The target was a DUF2283 domain-containing protein from the Microgenomates group.

Target sequence: MARVKYRYDQEDDVLMVFLGKGKIDDAQQSGNIISHLSAKGELLLLEILNASKFLKETSEVFPKEVKQQALAS

Starting antibody Fv, with VH and VL each numbered sequentially: VH: EVQLVQSGAEVKKPGASVKVSCKASGFTFNFKRTHWVRQRPGQGLEWIGWIDSEFEFVMFDPKFQGKARITVDASISTAYLELSRLRSDDTAVYYCSRKRLLYWGQGTLVTVSS VL: AVVMTQTPLSLPVTLGQPASISCKSSQSVLDVLGDNWLNWFQQRPGQSPKRLIYLASKRDSGVPDRFSGSGSGTDFTLKISRVEAEDLGVYYCWQGWFRRHTFGQGTKLEIK

The predicted pose of the binder on its target:
């Protein structure tokens, strides 16, 4: 069984995608996506803002399971 | 049903520290961002920062960097704001808030006087 | 940092007349999906702030329909179609789009 690599925050409608472990040192925002980086510049976490609308409008590129969790809330 | 309940008023001397609590009830969660907002007497609202309780990382307005510390105890659904090296101009009401400032605590008056 | 500028800072009104408050953001708060992440708050004397409007134009539950929000990108307006006594207080805009959020300075709505 694949481990869950994301968390959906229903209160704020934010999808968090876990990409690596480590201490977050920096963050960069490009549109609806905030990238959280380690001191070495490794991408550790993505935050997707307005996630329910984002997933609906980009449905072809994300797994059905991710969409269902974000939209079921 | 959703409530944010803050600790009571505090009176402190300059140079001391204070820790304000904000207990959430009616929310289902460790995964939510809690904001802190300051309002000095007769002044406007100032956003201090937020904590994401799942990752325990914080974001601050630059003027509070190093002054404020925001923590969370997820086991009791409580966020904290700690202010250090208090000065008289830290006298204010401190609010906690959630869901992009939809829900607000009742505020905690912190008075700093000699 | 993103600066939110409200005008006017003090707005004298006559009860029953309309009121209009401007908020300008130094950077756009429009997301790539077409939503503006701009909220309006009301604070009555001695009370916690209350959110009135989110996403620039949507009223929160229980907010009277005499309150309306409009605008996009950097320019936003809060309107009260007919001011009532309970509307007196201070109004704030707030951007929740950038990582570091900011309030406007506040607009005090007071009897002329």
């Amino acid at each position: 069984m694949a481990r869950v690599k994301y968390r959906y925050d229903q209160e704020d409608d934010v999808l968090m995608v876990f990409l690596g472990k480590g201490k977050i040192d920096d963050a960069q925002q490009s549109g609806n996506i905030i990238s959280h980086l380690s001191a070495k510049g490794e991408l550790l976490l993505l935050e997707i803002l307005n996630a329910s609308k984002f997933l609906k409008e980009t449905s072809e590129v994300f797994p059905k399971e991710v969409k269902q969790q974000a939209l079921a809330s | 049903e959703v409530q944010l309940v803050q600790s009571g008023a505090e009176v402190k001397k300059p140079g001391a520290s204070v820790k304000v609590s904000c207990k959430a009830s009616g929310f289902t969660f460790n995964f939510k961002r809690t904001h802190w907002v300051r309002q000095r007497p007769g002044q406007g609202l100032e956003w201090i920062g937020w904590i994401d309780s799942e990752f325990e990382f914080v974001m601050f307005d630059p003027k509070f960097q190093g002054k404020a510390r925001i923590t969370v105890d997820a086991s009791i659904s409580t966020a904290y704001l700690e202010l250090s090296r208090l000065r008289s101009d830290d006298t204010a009401v401190y609010y906690c808030s959630r869901k992009r400032l939809l829900y607000w605590g009742q505020g905690t008056l912190v008075t700093v006087s000699s | 940092a993103v600066v939110m500028t409200q005008t006017p800072l003090s707005l004298p009104v006559t009860l029953g007349q309309p009121a209009s408050i401007s908020c300008k953001s130094s950077q756009s708060v429009l997301d790539v999906l077409g939503d503006n992440w701009l909220n309006w708050f009301q604070q009555r004397p001695g009370q916690s702030p209350k959110r009135l409007i989110y996403l620039a134009s949507k009223r929160d539950s229980g907010v009277p329909d005499r309150f309306s929000g409009s605008g996009s990108g950097t320019d936003f307006t809060l309107k009260i179609s007919r001011v009532e006594a309970e509307d007196l207080g201070v109004y704030y805009c707030w951007q929740g789009w950038f990582r570091r959020h900011t309030f406007g300075q506040g607009t005090k709505l007071e009897i002329k």

All structures and binding effects described here were computed and would need experimental confirmation.

## Mutant 1: CDR-H1

VH Phe27→Val shortened a residue that lay against target Glu11. Compared with the starting baseline, it was predicted to preserve affinity and was not retained. Valine made no steady contact, suggesting that the ring had contributed little.

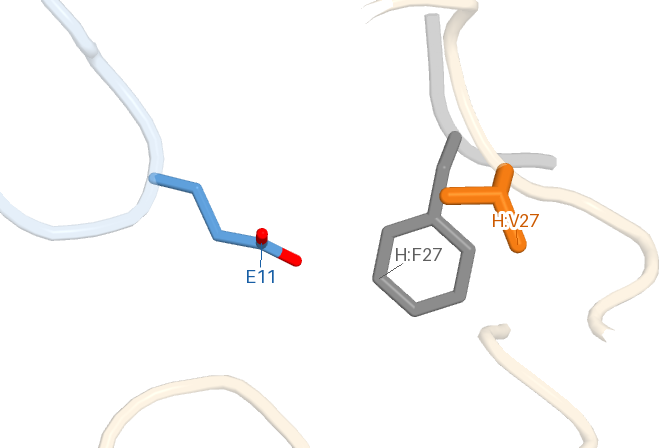
VH Phe27→Val near target Glu11, with the old side chain gray, the new one orange and target residues blue. Dashes in these pictures mark polar contacts in a single prediction; the text counts only contacts that most of the models share.

## Mutant 2: CDR-L3

VL Arg99→Ala truncated a side chain resting on target Ala27 and Ile34. The model suggested higher affinity, and this mutant became the baseline. Alanine still touched Ile34, while VH Phe57 gained contacts with target Phe18 and Leu44. Removing a bulky charge from a nonpolar patch may have let the antibody settle more closely.

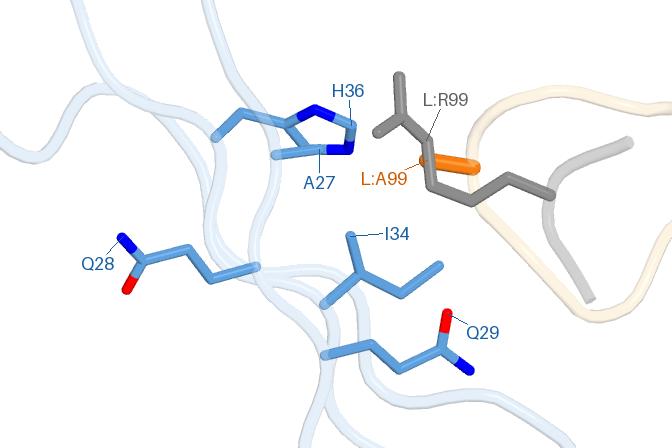
VL Arg99→Ala near target Ala27, Gln29 and Ile34.

## Mutant 3: CDR-H1 and CDR-L3

VH Arg33→Lys/VL Ala99→Lys altered a salt bridge to target Glu47 and the contact with target Ile34. The mutant was a worse predicted binder, so the baseline stood. VH Lys33 kept the bridge, and VL Lys99 added hydrogen bonds to target Ala27 and Gln29. Returning a long, charged residue to that patch may have been costly, although neither change was isolated.

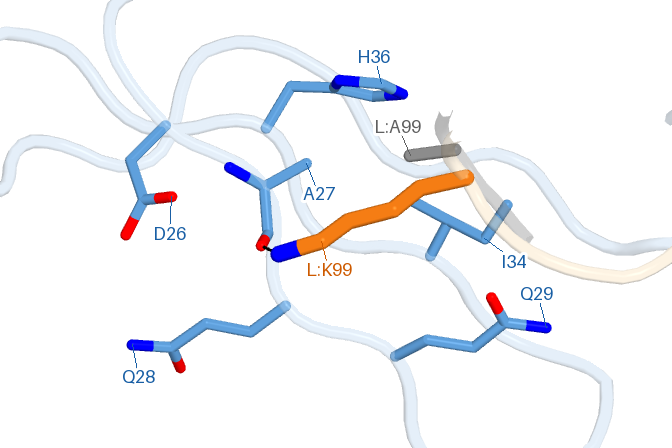
VL Ala99→Lys near target Ala27, Gln29 and Ile34.

## Mutant 4: CDR-H1 and CDR-H2

VH Arg33→Ser/VH Trp50→Met replaced the partner of target Glu47 and a ring that grazed target His36, Leu45 and Glu47. The computed effect on binding was strongly detrimental, and the pair was discarded. No reliable complex emerged. Serine cannot form the salt bridge, a plausible cause, but losing the ring may also have mattered.

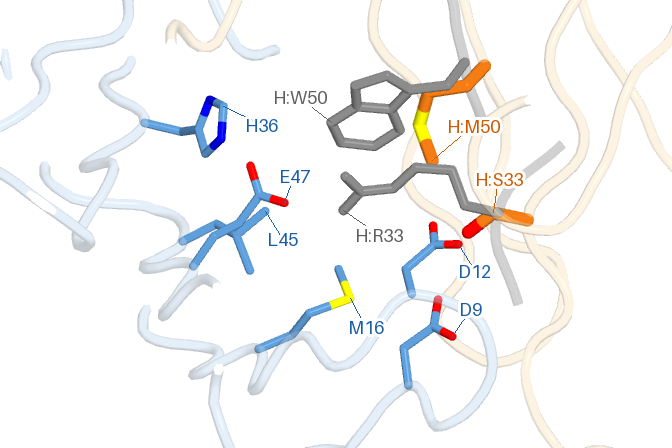
VH Arg33→Ser/VH Trp50→Met, laid onto the baseline pose, near target His36, Leu45 and Glu47.

## Mutant 5: CDR-H1 and CDR-H2

VH Phe27→Arg/VH Phe57→Asn removed two rings, the first touching target Glu11 and the second target Phe18, Ile24, Leu44 and Leu45. The pair was expected to weaken binding and was dropped. VH Arg27 found no stable partner, while VH Asn57 hydrogen-bonded to the backbone of target Gly20 and Gly22. Since position 27 had tolerated valine, lost hydrophobic packing at 57 seemed the likelier cause.

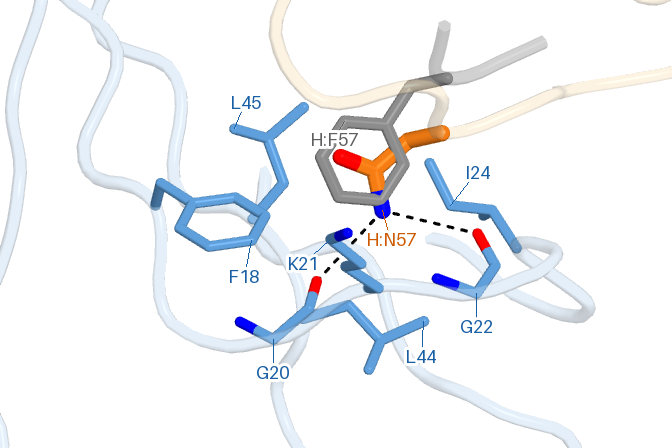
VH Phe57→Asn near target Phe18, Gly20, Gly22 and Leu45.

## Mutant 6: CDR-H2 and CDR-H3

VH Phe55→Leu/VH Lys99→Arg changed residues lying against target Phe18 and Glu11, respectively. For modelled binding, the combination was detrimental and was set aside. Both contacts persisted, and leucine also reached target Ile24 and Leu45, but VH Phe57 lost target Leu44. An aromatic ring may suit Phe18 better, though the arginine could have contributed.

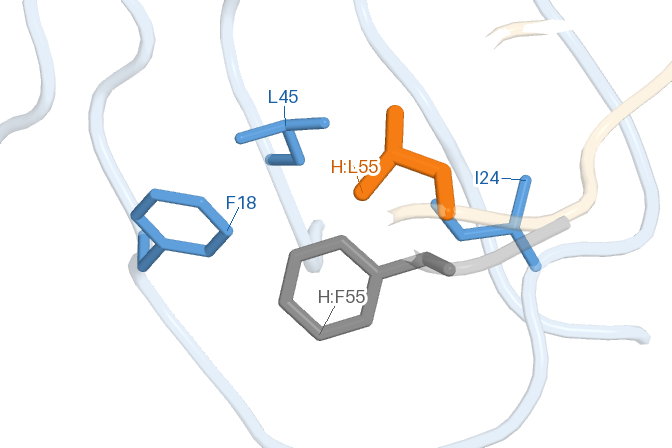
VH Phe55→Leu near target Phe18, Ile24 and Leu45, with the old binder laid onto the new pose.

## Mutant 7: CDR-H3 and CDR-L1

VH Lys99→Thr/VL Leu33→Ile altered a contact with target Glu11 and a leucine spanning target Asn50 and the helical Lys53, Phe54 and Glu57. Affinity was predicted to hold, and the baseline was kept. Threonine hydrogen-bonded to Glu11, while isoleucine retained only Lys53 and Phe54. VH Lys32 replaced VH Arg98 in bridging to Glu11, so gains and losses may have balanced.

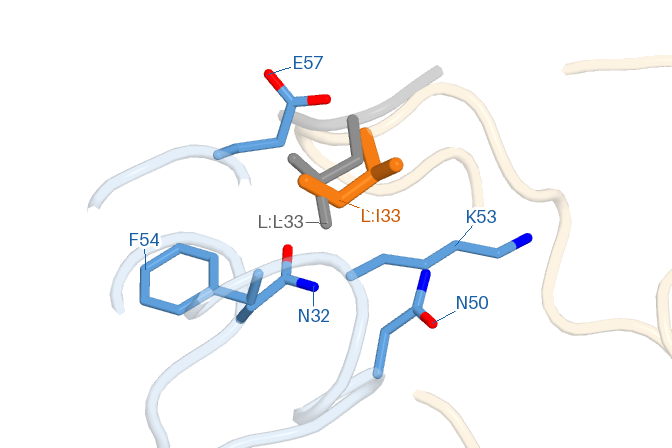
VL Leu33→Ile near target Asn50, Lys53, Phe54 and Glu57.

## Mutant 8: CDR-L1

VL Asp31→Tyr/VL Val32→Phe replaced an aspartate hydrogen-bonded to target Asn32 and Asn50, and a valine whose backbone bonded to that same Asn32. The model suggested lower affinity, and neither change was kept. Tyrosine lay against both asparagines and target Phe54, while phenylalanine made no lasting contact. Packing apparently could not replace the lost hydrogen bonds.

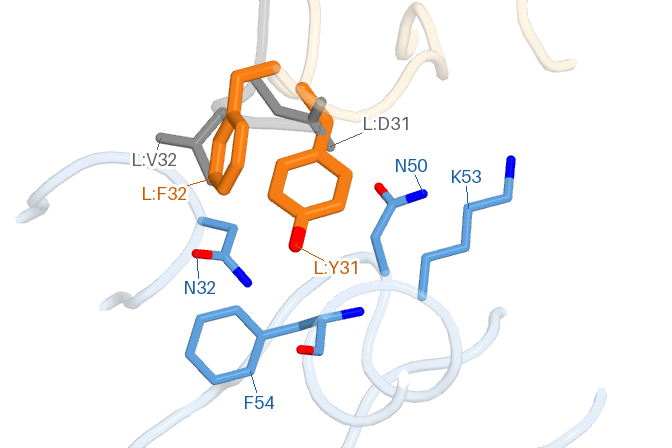
VL Asp31→Tyr/VL Val32→Phe near target Asn32, Asn50 and Phe54.

## Mutant 9: CDR-H2 and CDR-L3

VH Phe55→Leu/VL Phe98→Pro replaced a ring on target Phe18 and another that only brushed target Gln29. This mutant was a far worse predicted binder than the baseline and was rejected. The pose shifted, VH Leu55 and Phe57 both lost target Phe18, and VH Asp52 approached the like-charged target Glu47. Proline may have distorted CDR-L3, since the same leucine had accompanied a smaller loss in mutant 6.

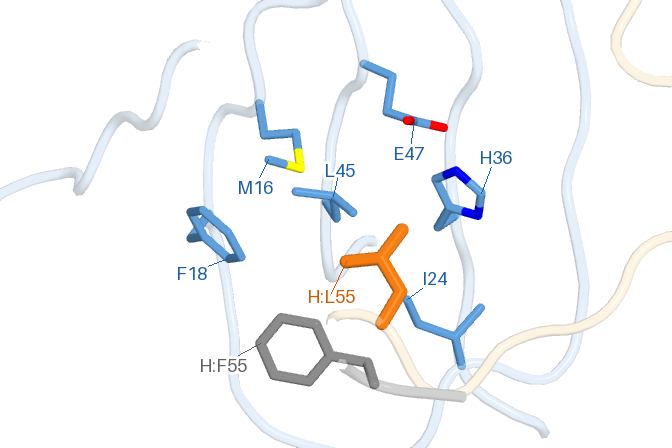
VH Phe55→Leu near target Phe18, Ile24 and Leu45, with the old binder laid onto the new pose.

## Mutant 10: CDR-H1

VH Lys32→Glu reversed the charge of a residue touching target Glu11. Its computed effect on binding was detrimental, and lysine was retained. The glutamate sat close to target Asp9 and Glu11, making electrostatic repulsion the likely explanation.

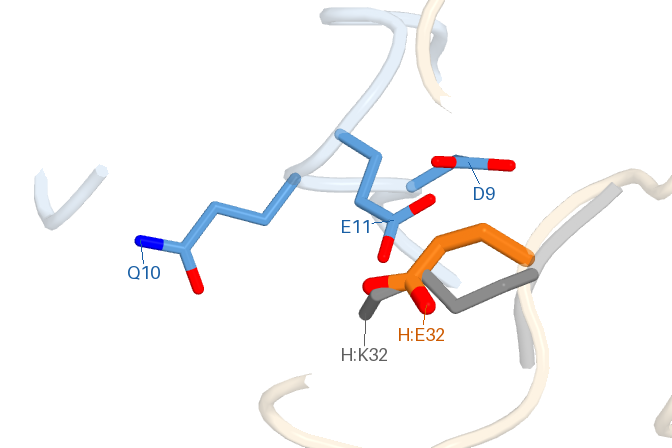
VH Lys32→Glu near target Asp9, Gln10 and Glu11.

## Mutant 11: CDR-H3 and CDR-L1

VH Arg100→Lys/VL Leu33→Gly changed an arginine hydrogen-bonded to target Asp12 and the leucine covering target Asn50, Lys53, Phe54 and Glu57. Binding was expected to be much weaker, and the baseline stood. The complex could not be modelled with confidence. Glycine offers the helix no side chain, and lysine has fewer hydrogen-bond donors than arginine, so either could have contributed.

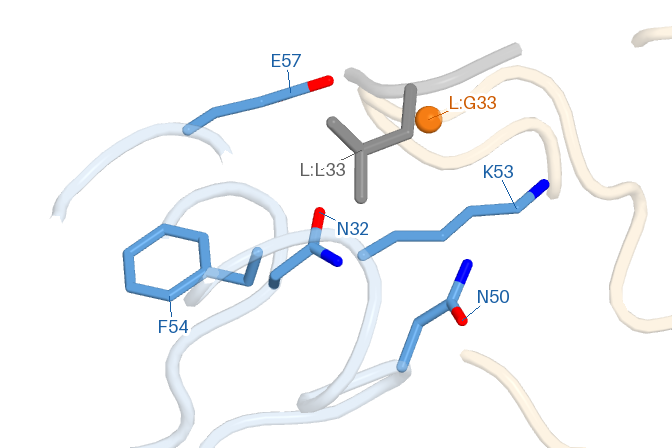
VL Leu33→Gly near target Lys53, Phe54 and Glu57.

## Mutant 12: CDR-H2 and CDR-H3

VH Glu54→Val/VH Arg100→Gly replaced a salt-bridge partner of target Arg7 and the arginine engaging target Asp12. For predicted binding, the pair was detrimental and was abandoned. Valine touched Arg7 without pairing with its charge, and glycine kept only its own backbone bond to Asp12. Either loss of polar contact could explain the decline.

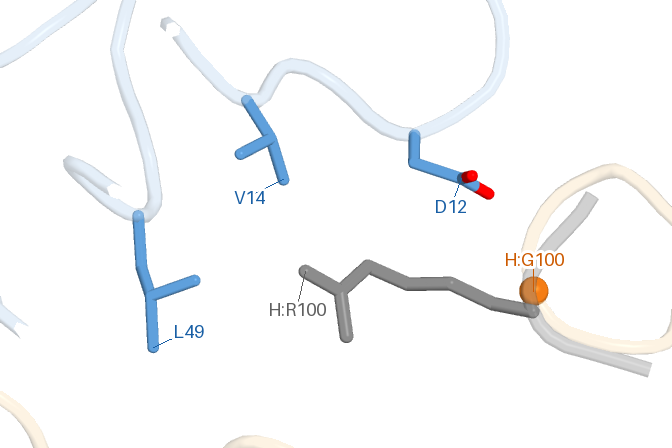
VH Arg100→Gly near target Asp12, Val14 and Leu49.

## Mutant 13: CDR-H1 and CDR-L1

VH Arg33→His/VL Leu33→Ser altered the bridge to target Glu47 and the leucine on the target helix. The pair was predicted to reduce affinity sharply and was not kept. Histidine touched target Met16 but formed no salt bridge, serine contacted only target Lys53, and VH Arg98 lost its bridge to target Glu11. Two separate anchors had probably been weakened together.

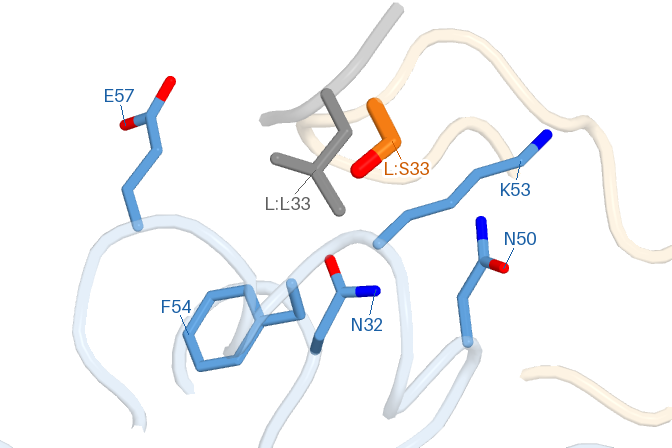
VL Leu33→Ser near target Lys53, Phe54 and Glu57.

## Mutant 14: CDR-H2 and CDR-L1

VH Phe55→Tyr/VL Leu33→Tyr changed the ring on target Phe18 and the leucine on target Asn50, Lys53, Phe54 and Glu57. The model suggested higher affinity, and this became the baseline. VH Tyr55 stayed on Phe18, while VL Tyr33 kept the leucine's partners and added target Asn32. Broader coverage beside the helix plausibly helped, although neither tyrosine was tested alone.

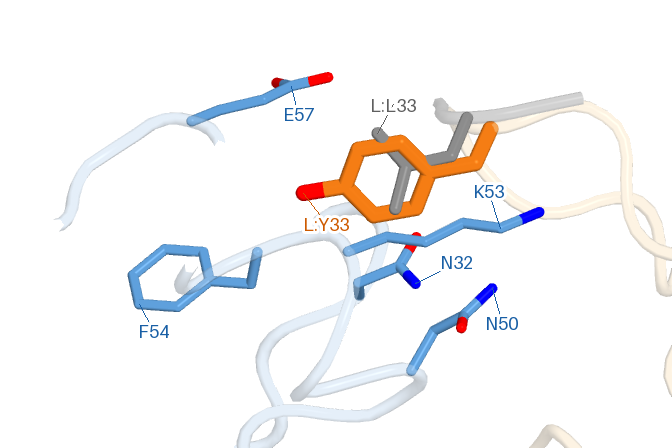
VL Leu33→Tyr near target Asn32, Lys53, Phe54 and Glu57.

## Mutant 15: CDR-H2 and CDR-L3

VH Asp52→Glu/VL Trp97→Phe replaced an aspartate that bridged to target Arg7 and touched Met16, and a tryptophan resting on target Gly31, Asn32 and Leu49. The mutant was a better predicted binder and became the baseline. Glutamate instead lay against target Phe18, while phenylalanine kept Leu49 and a backbone bond to target Gln29. These reduced contacts did not explain the gain, which may have arisen indirectly, as VH Arg33 acquired a backbone bond to target Asp9 and a bridge to Asp12.

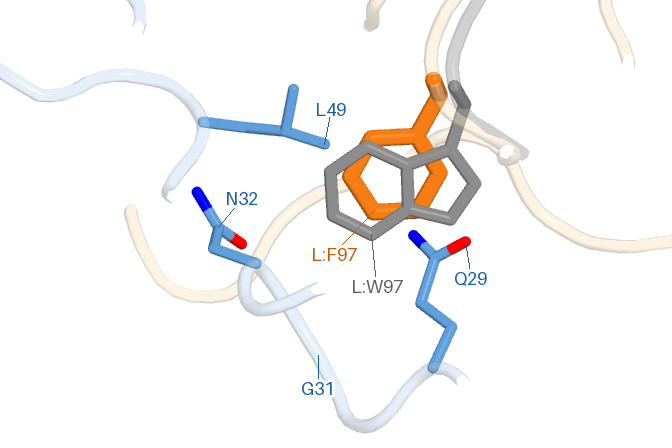
VL Trp97→Phe near target Gln29, Gly31, Asn32 and Leu49.

## Mutant 16: CDR-H2

VH Val58→Ala trimmed a residue in marginal contact with target Ile24. Its computed effect on binding was neutral, and valine was kept. Alanine remained equally peripheral, suggesting that this side chain mattered little.

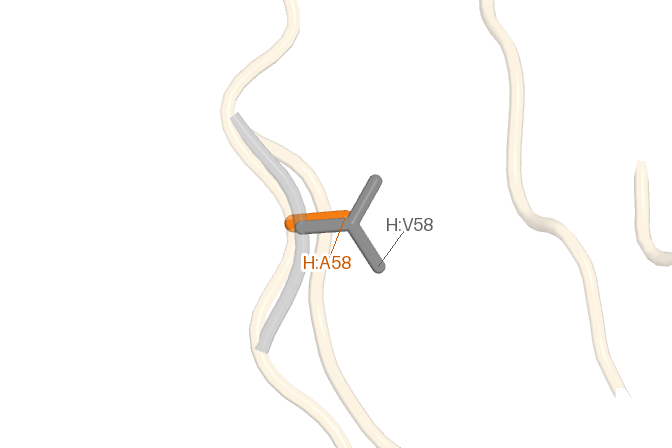
VH Val58→Ala, with no target residue close enough to be drawn.

## What the predictions favored

Mutant 15 was the best design, predicted with a confident interface and far better binding than the start. It carried VH Asp52→Glu/VH Phe55→Tyr/VL Leu33→Tyr/VL Trp97→Phe/VL Arg99→Ala.

Final sequence: VH: EVQLVQSGAEVKKPGASVKVSCKASGFTFNFKRTHWVRQRPGQGLEWIGWIESEYEFVMFDPKFQGKARITVDASISTAYLELSRLRSDDTAVYYCSRKRLLYWGQGTLVTVSS VL: AVVMTQTPLSLPVTLGQPASISCKSSQSVLDVYGDNWLNWFQQRPGQSPKRLIYLASKRDSGVPDRFSGSGSGTDFTLKISRVEAEDLGVYYCWQGFFARHTFGQGTKLEIK

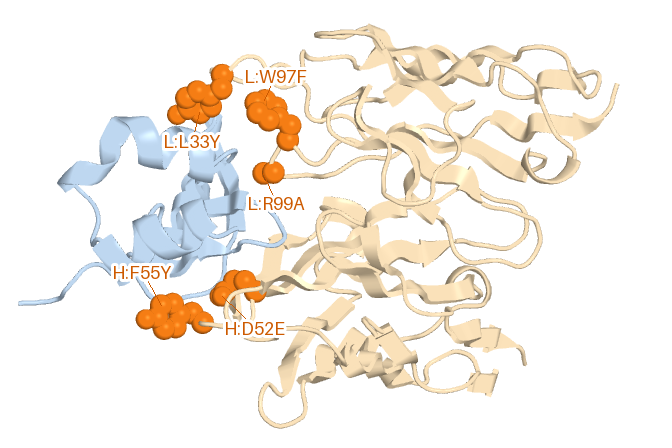
The final complex, with the target pale blue, the binder pale orange and the changed side chains as orange spheres.

The predictions favored positive charge at VH 32, 33, 98 and 100, facing the target's acidic Asp9–Asp12 stretch and Glu47, with VH Glu54 opposite target Arg7. They favored aromatic rings at VH 55 and 57 over the hydrophobic strands around target Phe18, and a large residue, best tyrosine, at VL 33 against the helix. Target Asn32 and Asn50 suited a hydrogen-bonding aspartate at VL 31, while target Ile34 suited a small, nonpolar residue at VL 99.

The predictions argued against an acid at VH 32, loss of charge at VH 33, small residues at VL 33 and proline at VL 98. Among these preferences, only those at VH 32 and VL 99 were supported by single changes; the rest were inferred from paired changes and modelled contacts.